# Fitting a minibinder to phosphopantetheine adenylyltransferase

The surface of interest on phosphopantetheine adenylyltransferase, an enzyme of coenzyme A biosynthesis, brings together helices, strands and short stretches of loop, with a mixture of nonpolar and charged side chains. The binder meant to cover it is 72 residues long.

Target sequence: MKGSVAVYPGSFDPITNGHVDIISRASKVFDKLVVLIAVNSEKKGLFTLNERCELIREVFKDCPNIEVDSFEGLLVEYLKKRDIPVVIRRLRAVSDFEYEFQMALMNRRIYSGVETFFMASSENCSYISSRIVKEIFNLGASISDLAPEAVVTAMNKKFAGPK

Starting binder: SEEEKEKLEKKLSKKFKKTVKKLVKAIKNGDSEKVIKKLFKKAGKVFEKIMKNGFLFIARINFDELLSESDN

Predicted starting complex, target first:
């Protein structure tokens, strides 16, 4: 897939080692990879959009072909406006495939220039999600094996006592 | 062995692609929900074998057949 641009969309709230697995592997396949933060103005995230962007940029500071961007609304409109031909979806389990396939069909019907590429999670990353990271953190257990160091530091700072 | 892994990866990739093509055709032809669900299950089983073997997997979903028929 040399010479192409791909988008990897998600909330990244926060970015986890599951995301890093896919981003790192995708960045070796495509000339340029856009890590694309999906903004939902009706829901408060754990981290602000700016905080999420900063975390992702810090994690991939040594990777010049990785960009960070954000969008609100339909993914296919973002892709169409920027003439981006590839969207990457992570598949963690067999149960994901039917849903993701239906989404790929819908996106292609709206924007025929888009192709959906599925990447399987590495086995040791397949269980990792932002929700699980948040849950384990709230229980007082270490998240060092689940999230990048920058995220661990940021979560500790954000949720240190009020004093 | 390395040769056995490469053969298996190629076989599984080909099988997945073939199953996805059948799935796209079934959706286009208006086949029953039961047939389509069975094909999703088949595709899922091939994907499971790919994951279990730790293969670096990128699956392109080719909808050209479906989209080219939209002129009808």
């Amino acid at each position: 897939m040399k010479g192409s641009v791909a988008v990897y969309p998600g909330s990244f709230d926060p970015i986890t080692n599951g995301h890093v697995d896919i981003i790192s592997r995708a960045s070796k396949v495509f000339d340029k990879l856009v890590v694309l933060i999906a903004v939902n103005s009706e829901k408060k995230g754990l981290f602000t959009l700016n905080e999420r962007c900063e975390l992702i940029r810090e994690v991939f500071k040594d990777c010049p072909n990785i960009e960070v961007d954000s969008f609100e609304g339909l993914l296919v409109e973002y892709l169409k406006k920027r003439d981006i031909p590839v969207v990457i979806r992570r598949l963690r389990a067999v149960s994901d495939f039917e849903y993701e396939f239906q989404m790929a069909l819908m996106n292609r019907r709206i924007y025929s220039g888009v192709e959906t590429f599925f990447m399987a999670s590495s086995e040791n990353c397949s269980y990792i999600s932002s929700r699980i990271v948040k849950e384990i953190f709230n229980l007082g257990a270490s998240i060092s094996d689940l999230a990048p160091e920058a995220v661990v530091t940021a979560m500790n700072k954000k949720f240190a006592g009020p004093k | 062995s390395e040769e056995e892994k490469e053969k298996l990866e190629k076989k599984l990739s080909k099988k997945f692609k073939k199953t996805v093509k059948k799935l796209v055709k079934a959706i286009k032809n208006g086949d029953s929900e039961k047939v389509i669900k069975k094909l999703f299950k088949k595709a899922g089983k091939v994907f499971e074998k790919i994951m279990k073997n730790g293969f670096l997997f990128i699956a392109r979903i080719n909808f050209d057949e479906l989209l080219s028929e939209s002129d009808n």

All structures and outcomes described here come from computation, and none is an experimental measurement. Each step makes one or more replacements in the binder and compares the result with the running best.

## The second helix and its neighbor

Step 1 makes F40Y+E48F+K52E+L56E, three replacements in the second helix and one in the loop after it. The starting binder has no reliable placement on the target, so the old residues have no contacts to describe. The combination greatly strengthens predicted binding and becomes the running best.

Binder Y40 now rests against target F97, E98 and F101, binder F48 covers target L91, R92, A93 and V94, and binder E56 forms a salt bridge with target R25. Binder E52 makes no lasting contact. Added aromatic packing and a charge pair are both plausible benefits, but no single replacement can be credited.

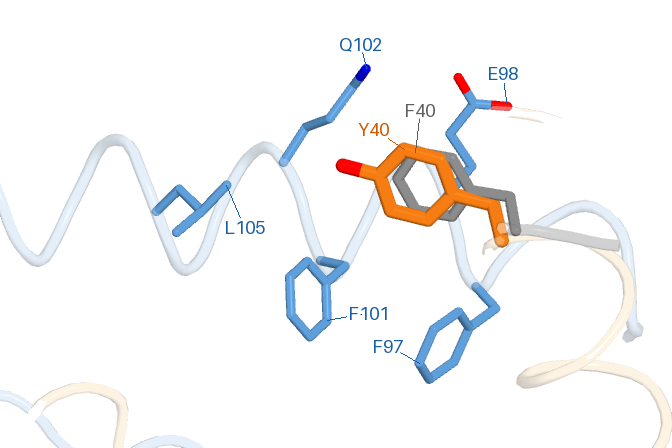
F40Y beside target F97, E98, F101, Q102 and L105, with the old side chain gray, the new one orange and target residues blue. Throughout, dashed lines are the polar contacts of just the one model drawn; the description keeps to bonds found in a majority of the models.

Step 2 tries F47L in the second helix, where the phenylalanine spans target L91, F118, M119 and A120. If this replacement is made, binding is expected to be poorer, so F47 stays. Leucine retains only the contact with target L91. It is still nonpolar, but apparently lacks the ring's reach across both strands.

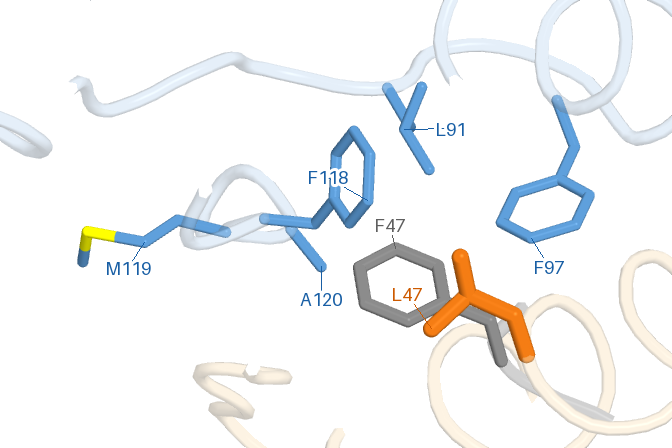
F47L with target L91, F97, F118, M119 and A120.

Step 3 makes L23G in the first helix, where leucine leans on target F101. Following this replacement, the binder is predicted to bind far more weakly, and L23 is kept. The variant has no dependable position on the target. Glycine removes the side chain and favors helices poorly, so both the fit and the binder's fold may suffer.

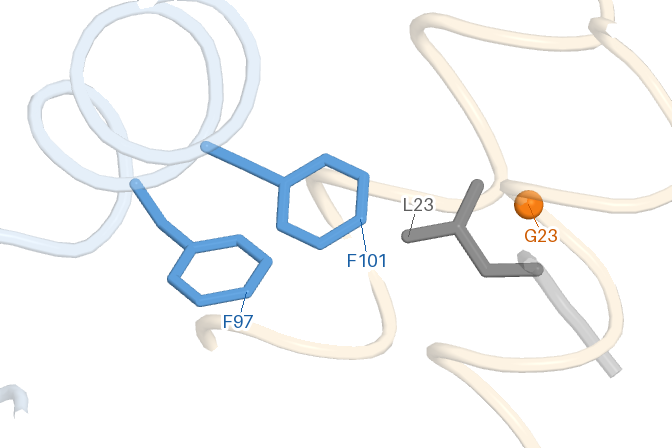
L23G near target F97 and F101.

Step 4 tests Y40N, replacing the tyrosine that lies against target F97, E98 and F101. Modelled binding goes down sharply, and Y40 remains. No convincing complex emerges, probably because a short polar amide cannot cover two target phenylalanines as an aromatic ring can.

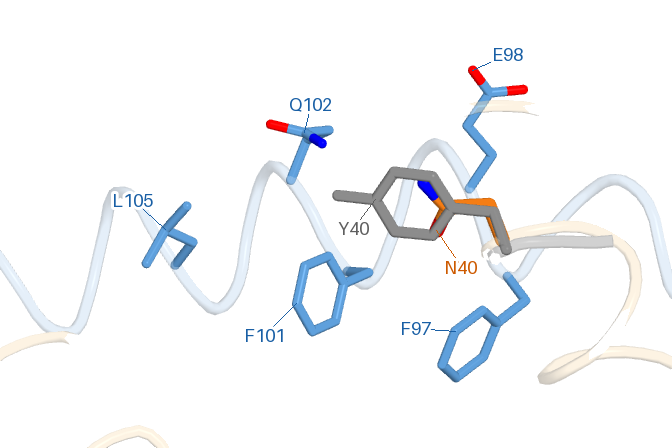
Y40N with target F97, E98, F101, Q102 and L105.

Step 5 introduces G44M in the second helix, where glycine only grazes target V94 and F97. The replacement greatly weakens predicted binding and is dropped. The binder's placement becomes uncertain. A lightly contacting glycine can look like room to fill, yet its lack of a side chain may be what lets the helix approach so closely.

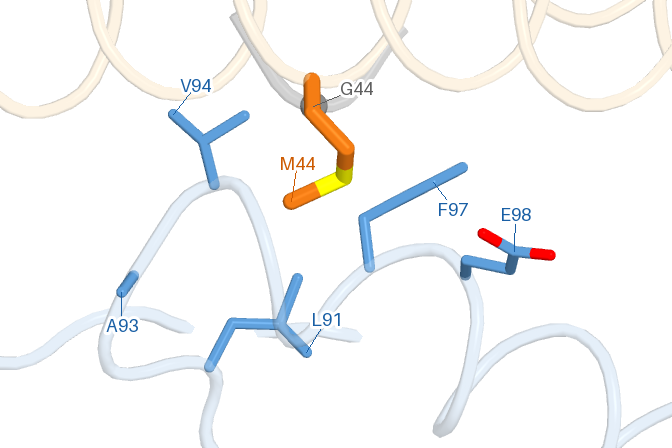
G44M laid onto the earlier design's pose, with target L91, A93, V94, F97 and E98.

Step 6 combines A43L+G44D+K45R+R60E. In the binder's second helix, A43 touches target F97, G44 skims target V94 and F97, and K45 lies against target V94. In the binder's loop, R60 forms a salt bridge with target E115 and rests on target F117. With these replacements, binding is expected to be much poorer, and none is kept.

The variant has no well-defined binding position. Binder E60 would face a like charge, while the larger residues at 43 and 44 could crowd the helix, but this step cannot separate those effects.

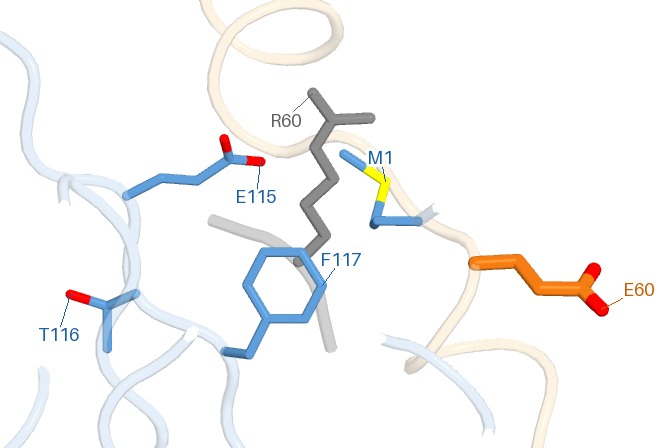
R60E, with the variant laid onto the earlier design's pose, near target E115, T116 and F117.

Step 7 tries L23W at the first-helix contact with target F101. Following the replacement, computed binding is far weaker, so leucine stays. The complex cannot be modelled reliably. Since glycine also fares badly, the position seems to need a particular size and shape, which tryptophan probably exceeds.

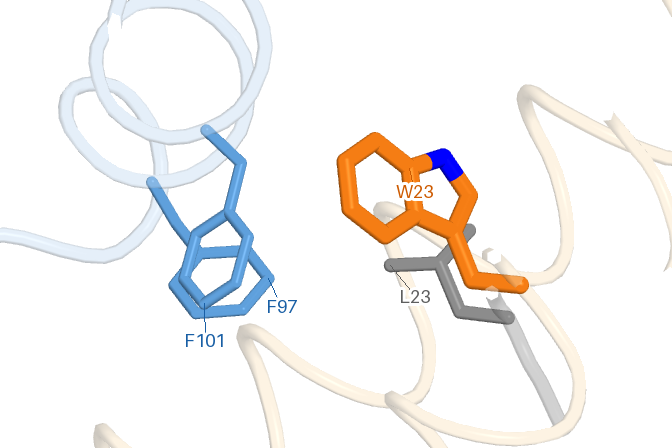
L23W near target F97 and F101.

## The loop along the target's strand, and the flanking helices

Step 8 makes I61R in the loop. The isoleucine nestles against target F101 and F118, while its backbone hydrogen-bonds to that of target T116. Predicted binding falls steeply, and I61 is retained. The variant finds no clear placement, perhaps because a long, charged side chain suits neither the shape nor the chemistry of this aromatic site.

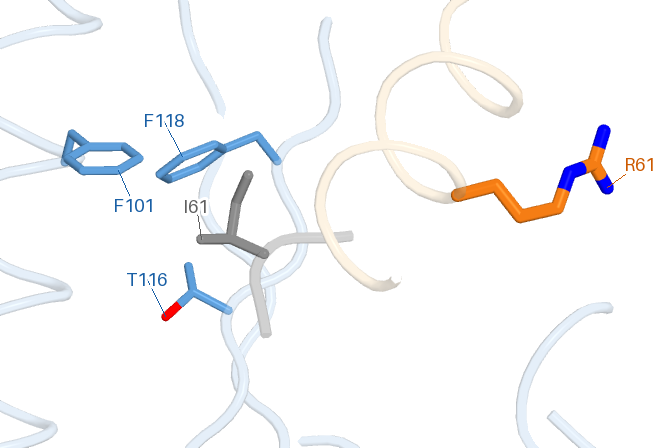
I61R laid onto the earlier design's pose, with target F101, T116 and F118.

Step 9 tests I58N, at a loop residue lying on target F117 and M119. The replacement greatly weakens modelled binding and is discarded. No trustworthy arrangement of the two proteins remains. Asparagine is not much smaller than isoleucine, but its amide is costly to bury against nonpolar partners, which may explain the loss.

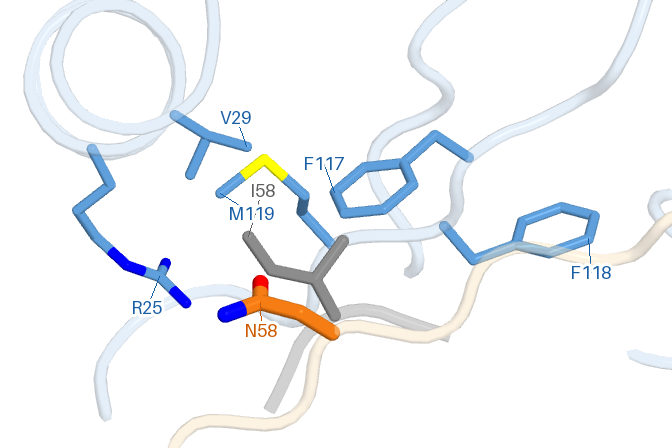
I58N with target R25, V29, F117, F118 and M119.

Step 10 makes F63A in the third helix, where the ring meets target F101, A104, L105 and R108. If alanine takes its place, binding is predicted to be poorer, so F63 stays. Only a faint contact with target R108 survives, suggesting that a methyl group leaves this face of the target helix largely uncovered.

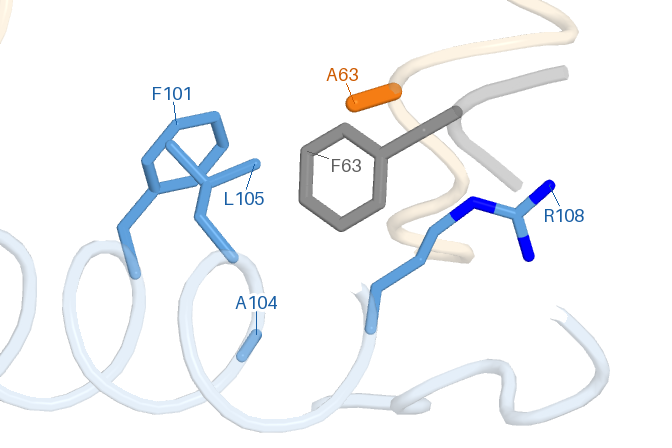
F63A with target F101, A104, L105 and R108.

Step 11 returns to the first helix with L23Y, again replacing the leucine against target F101. Following this replacement, the binder is expected to bind much more weakly, and the running best is unchanged. Its position is again unresolved. Taken with glycine and tryptophan, tyrosine suggests that a medium-sized aliphatic side chain fits best here, even beside an aromatic partner.

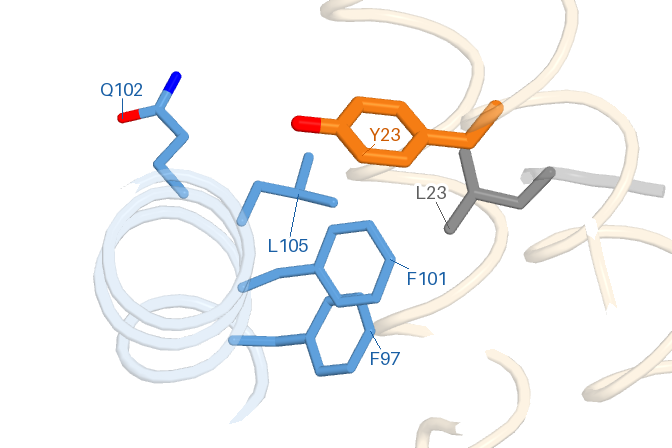
L23Y with target F97, F101, Q102 and L105.

Step 12 tries F57Y in the loop, where phenylalanine just brushes target F118. Predicted binding goes up, and Y57 joins the running best. The tyrosine makes only glancing contacts with target R25, F118 and M119. Its hydroxyl may suit a partly exposed edge, though such light contacts do not really explain the gain.

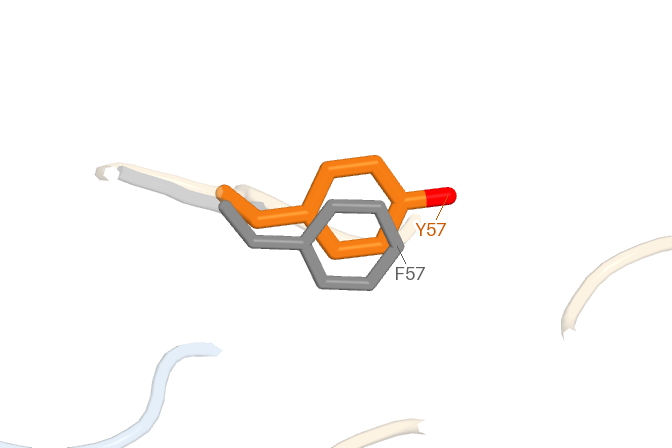
F57Y, with no target residue close enough to be drawn.

Step 13 makes I61V, shortening the loop residue that touches target F101 and F118 and shares a backbone hydrogen bond with target T116. The replacement greatly weakens computed binding, so isoleucine stays. Valine keeps the hydrogen bond and the contact with target F118, but no longer reaches target F101. Together with the arginine result, this suggests that both nonpolar character and exact size matter.

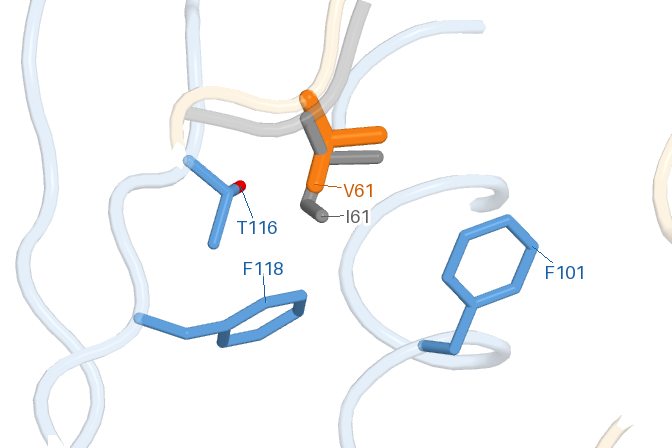
I61V with target F101, T116 and F118.

## Around the target's phenylalanines

Step 14 tests A43T in the second helix, where alanine sits against target F97. If this replacement is made, binding is expected to be poorer, and A43 is kept. Threonine touches the same residue, so the contacts alone give no explanation. Its polar, beta-branched side chain may fit less comfortably in a closely packed helix.

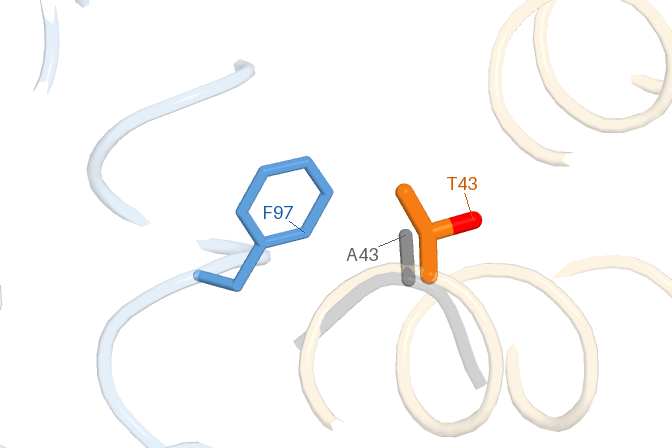
A43T beside target F97.

Step 15 introduces A59I in the loop, at a residue whose backbone hydrogen-bonds to that of target F118. Following the replacement, the binder is predicted to bind more strongly, and this becomes the running best. The hydrogen bond persists, and neighboring binder I58 gains a contact with target F30. Isoleucine favors an extended backbone, so it may help hold this segment alongside the target's strand.

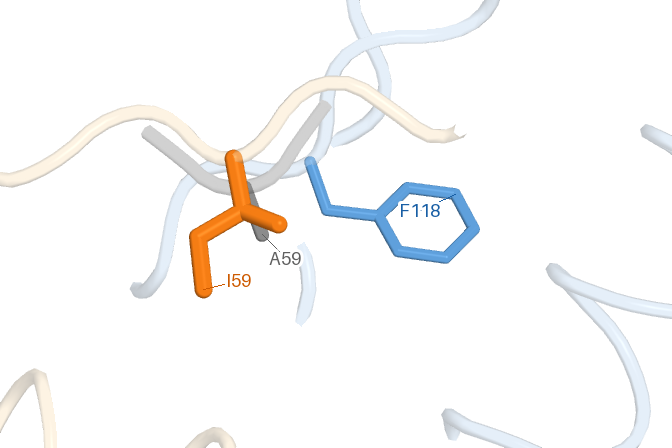
A59I beside target F118.

Step 16 makes V20L in the first helix, where valine touches target F101. Modelled binding goes up, and L20 is carried forward. Leucine reaches both target F97 and F101, although two packing contacts disappear elsewhere: binder K37 with target E98, and binder I61 with target F101. Covering both rings from position 20 seems to outweigh those losses.

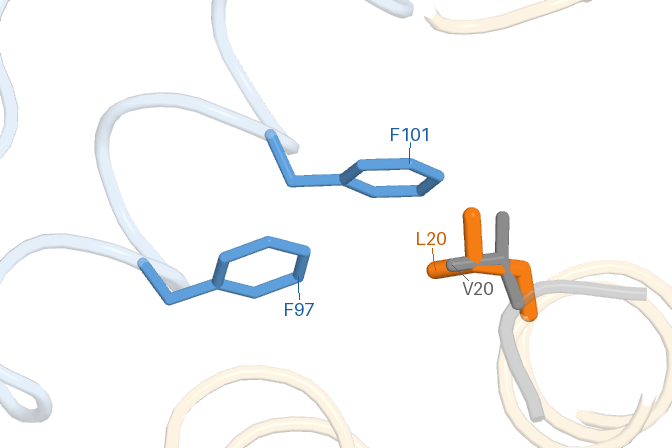
V20L with target F97 and F101.

Step 17 tries Y40Q, at the second-helix tyrosine that now contacts target F97, E98, F101 and Q102. The replacement greatly weakens predicted binding, and Y40 stays. The binder can no longer be placed with confidence. Glutamine is longer than asparagine but also fails, suggesting that the ring's broad surface is what this position needs.

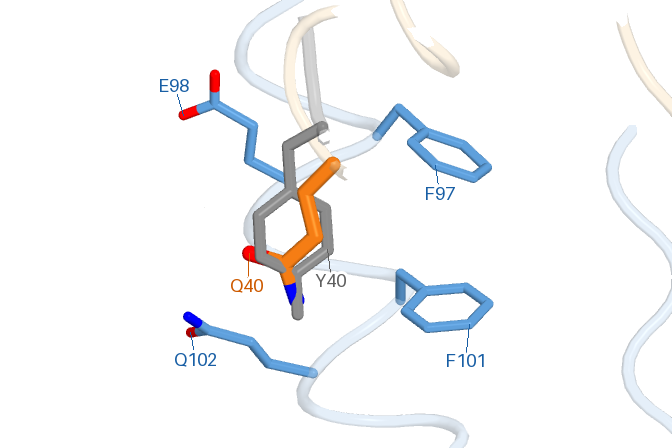
Y40Q with target F97, E98, F101 and Q102.

## The whole interface

The best design overall carries V20L+F40Y+E48F+K52E+L56E+F57Y+A59I. It is predicted to bind far better than the starting binder, with a confidently modelled interface.

Final binder: SEEEKEKLEKKLSKKFKKTLKKLVKAIKNGDSEKVIKKLYKKAGKVFFKIMENGFEYIIRINFDELLSESDN

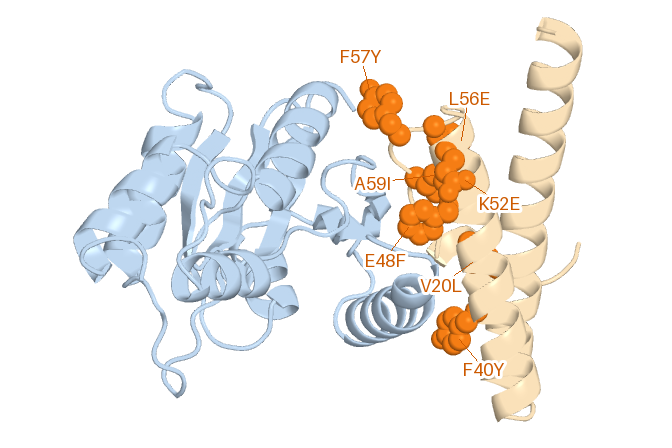
The final complex, with the target pale blue, the binder pale orange and side chains that differ from the start shown as orange spheres.

The predictions favor a closely fitted, mostly nonpolar cover over target F97 and F101. On the binder, that means leucines at 20 and 23, an aromatic ring at 40, and a phenylalanine at 63 that extends toward target A104, L105 and R108. Small residues at binder positions 43 and 44 appear to let the second helix sit close. Binder F47 spans target L91 and F118 through A120, with binder F48 alongside, although F48 is never tested alone.

Along the target's strand, the favored binder has backbone hydrogen bonds from positions 59 and 61, isoleucines at 58, 59 and 61, and tyrosine at 57, which rests on target V29 in the final model. Salt bridges join binder K37, R60 and D64 to target E98, E115 and R108, respectively, but their individual value is not established.

The predictions disfavor polar amides at binder positions 40 and 58, arginine at 61, smaller side chains at 47, 61 and 63, added bulk at 43 and 44, and either glycine or a large ring at 23.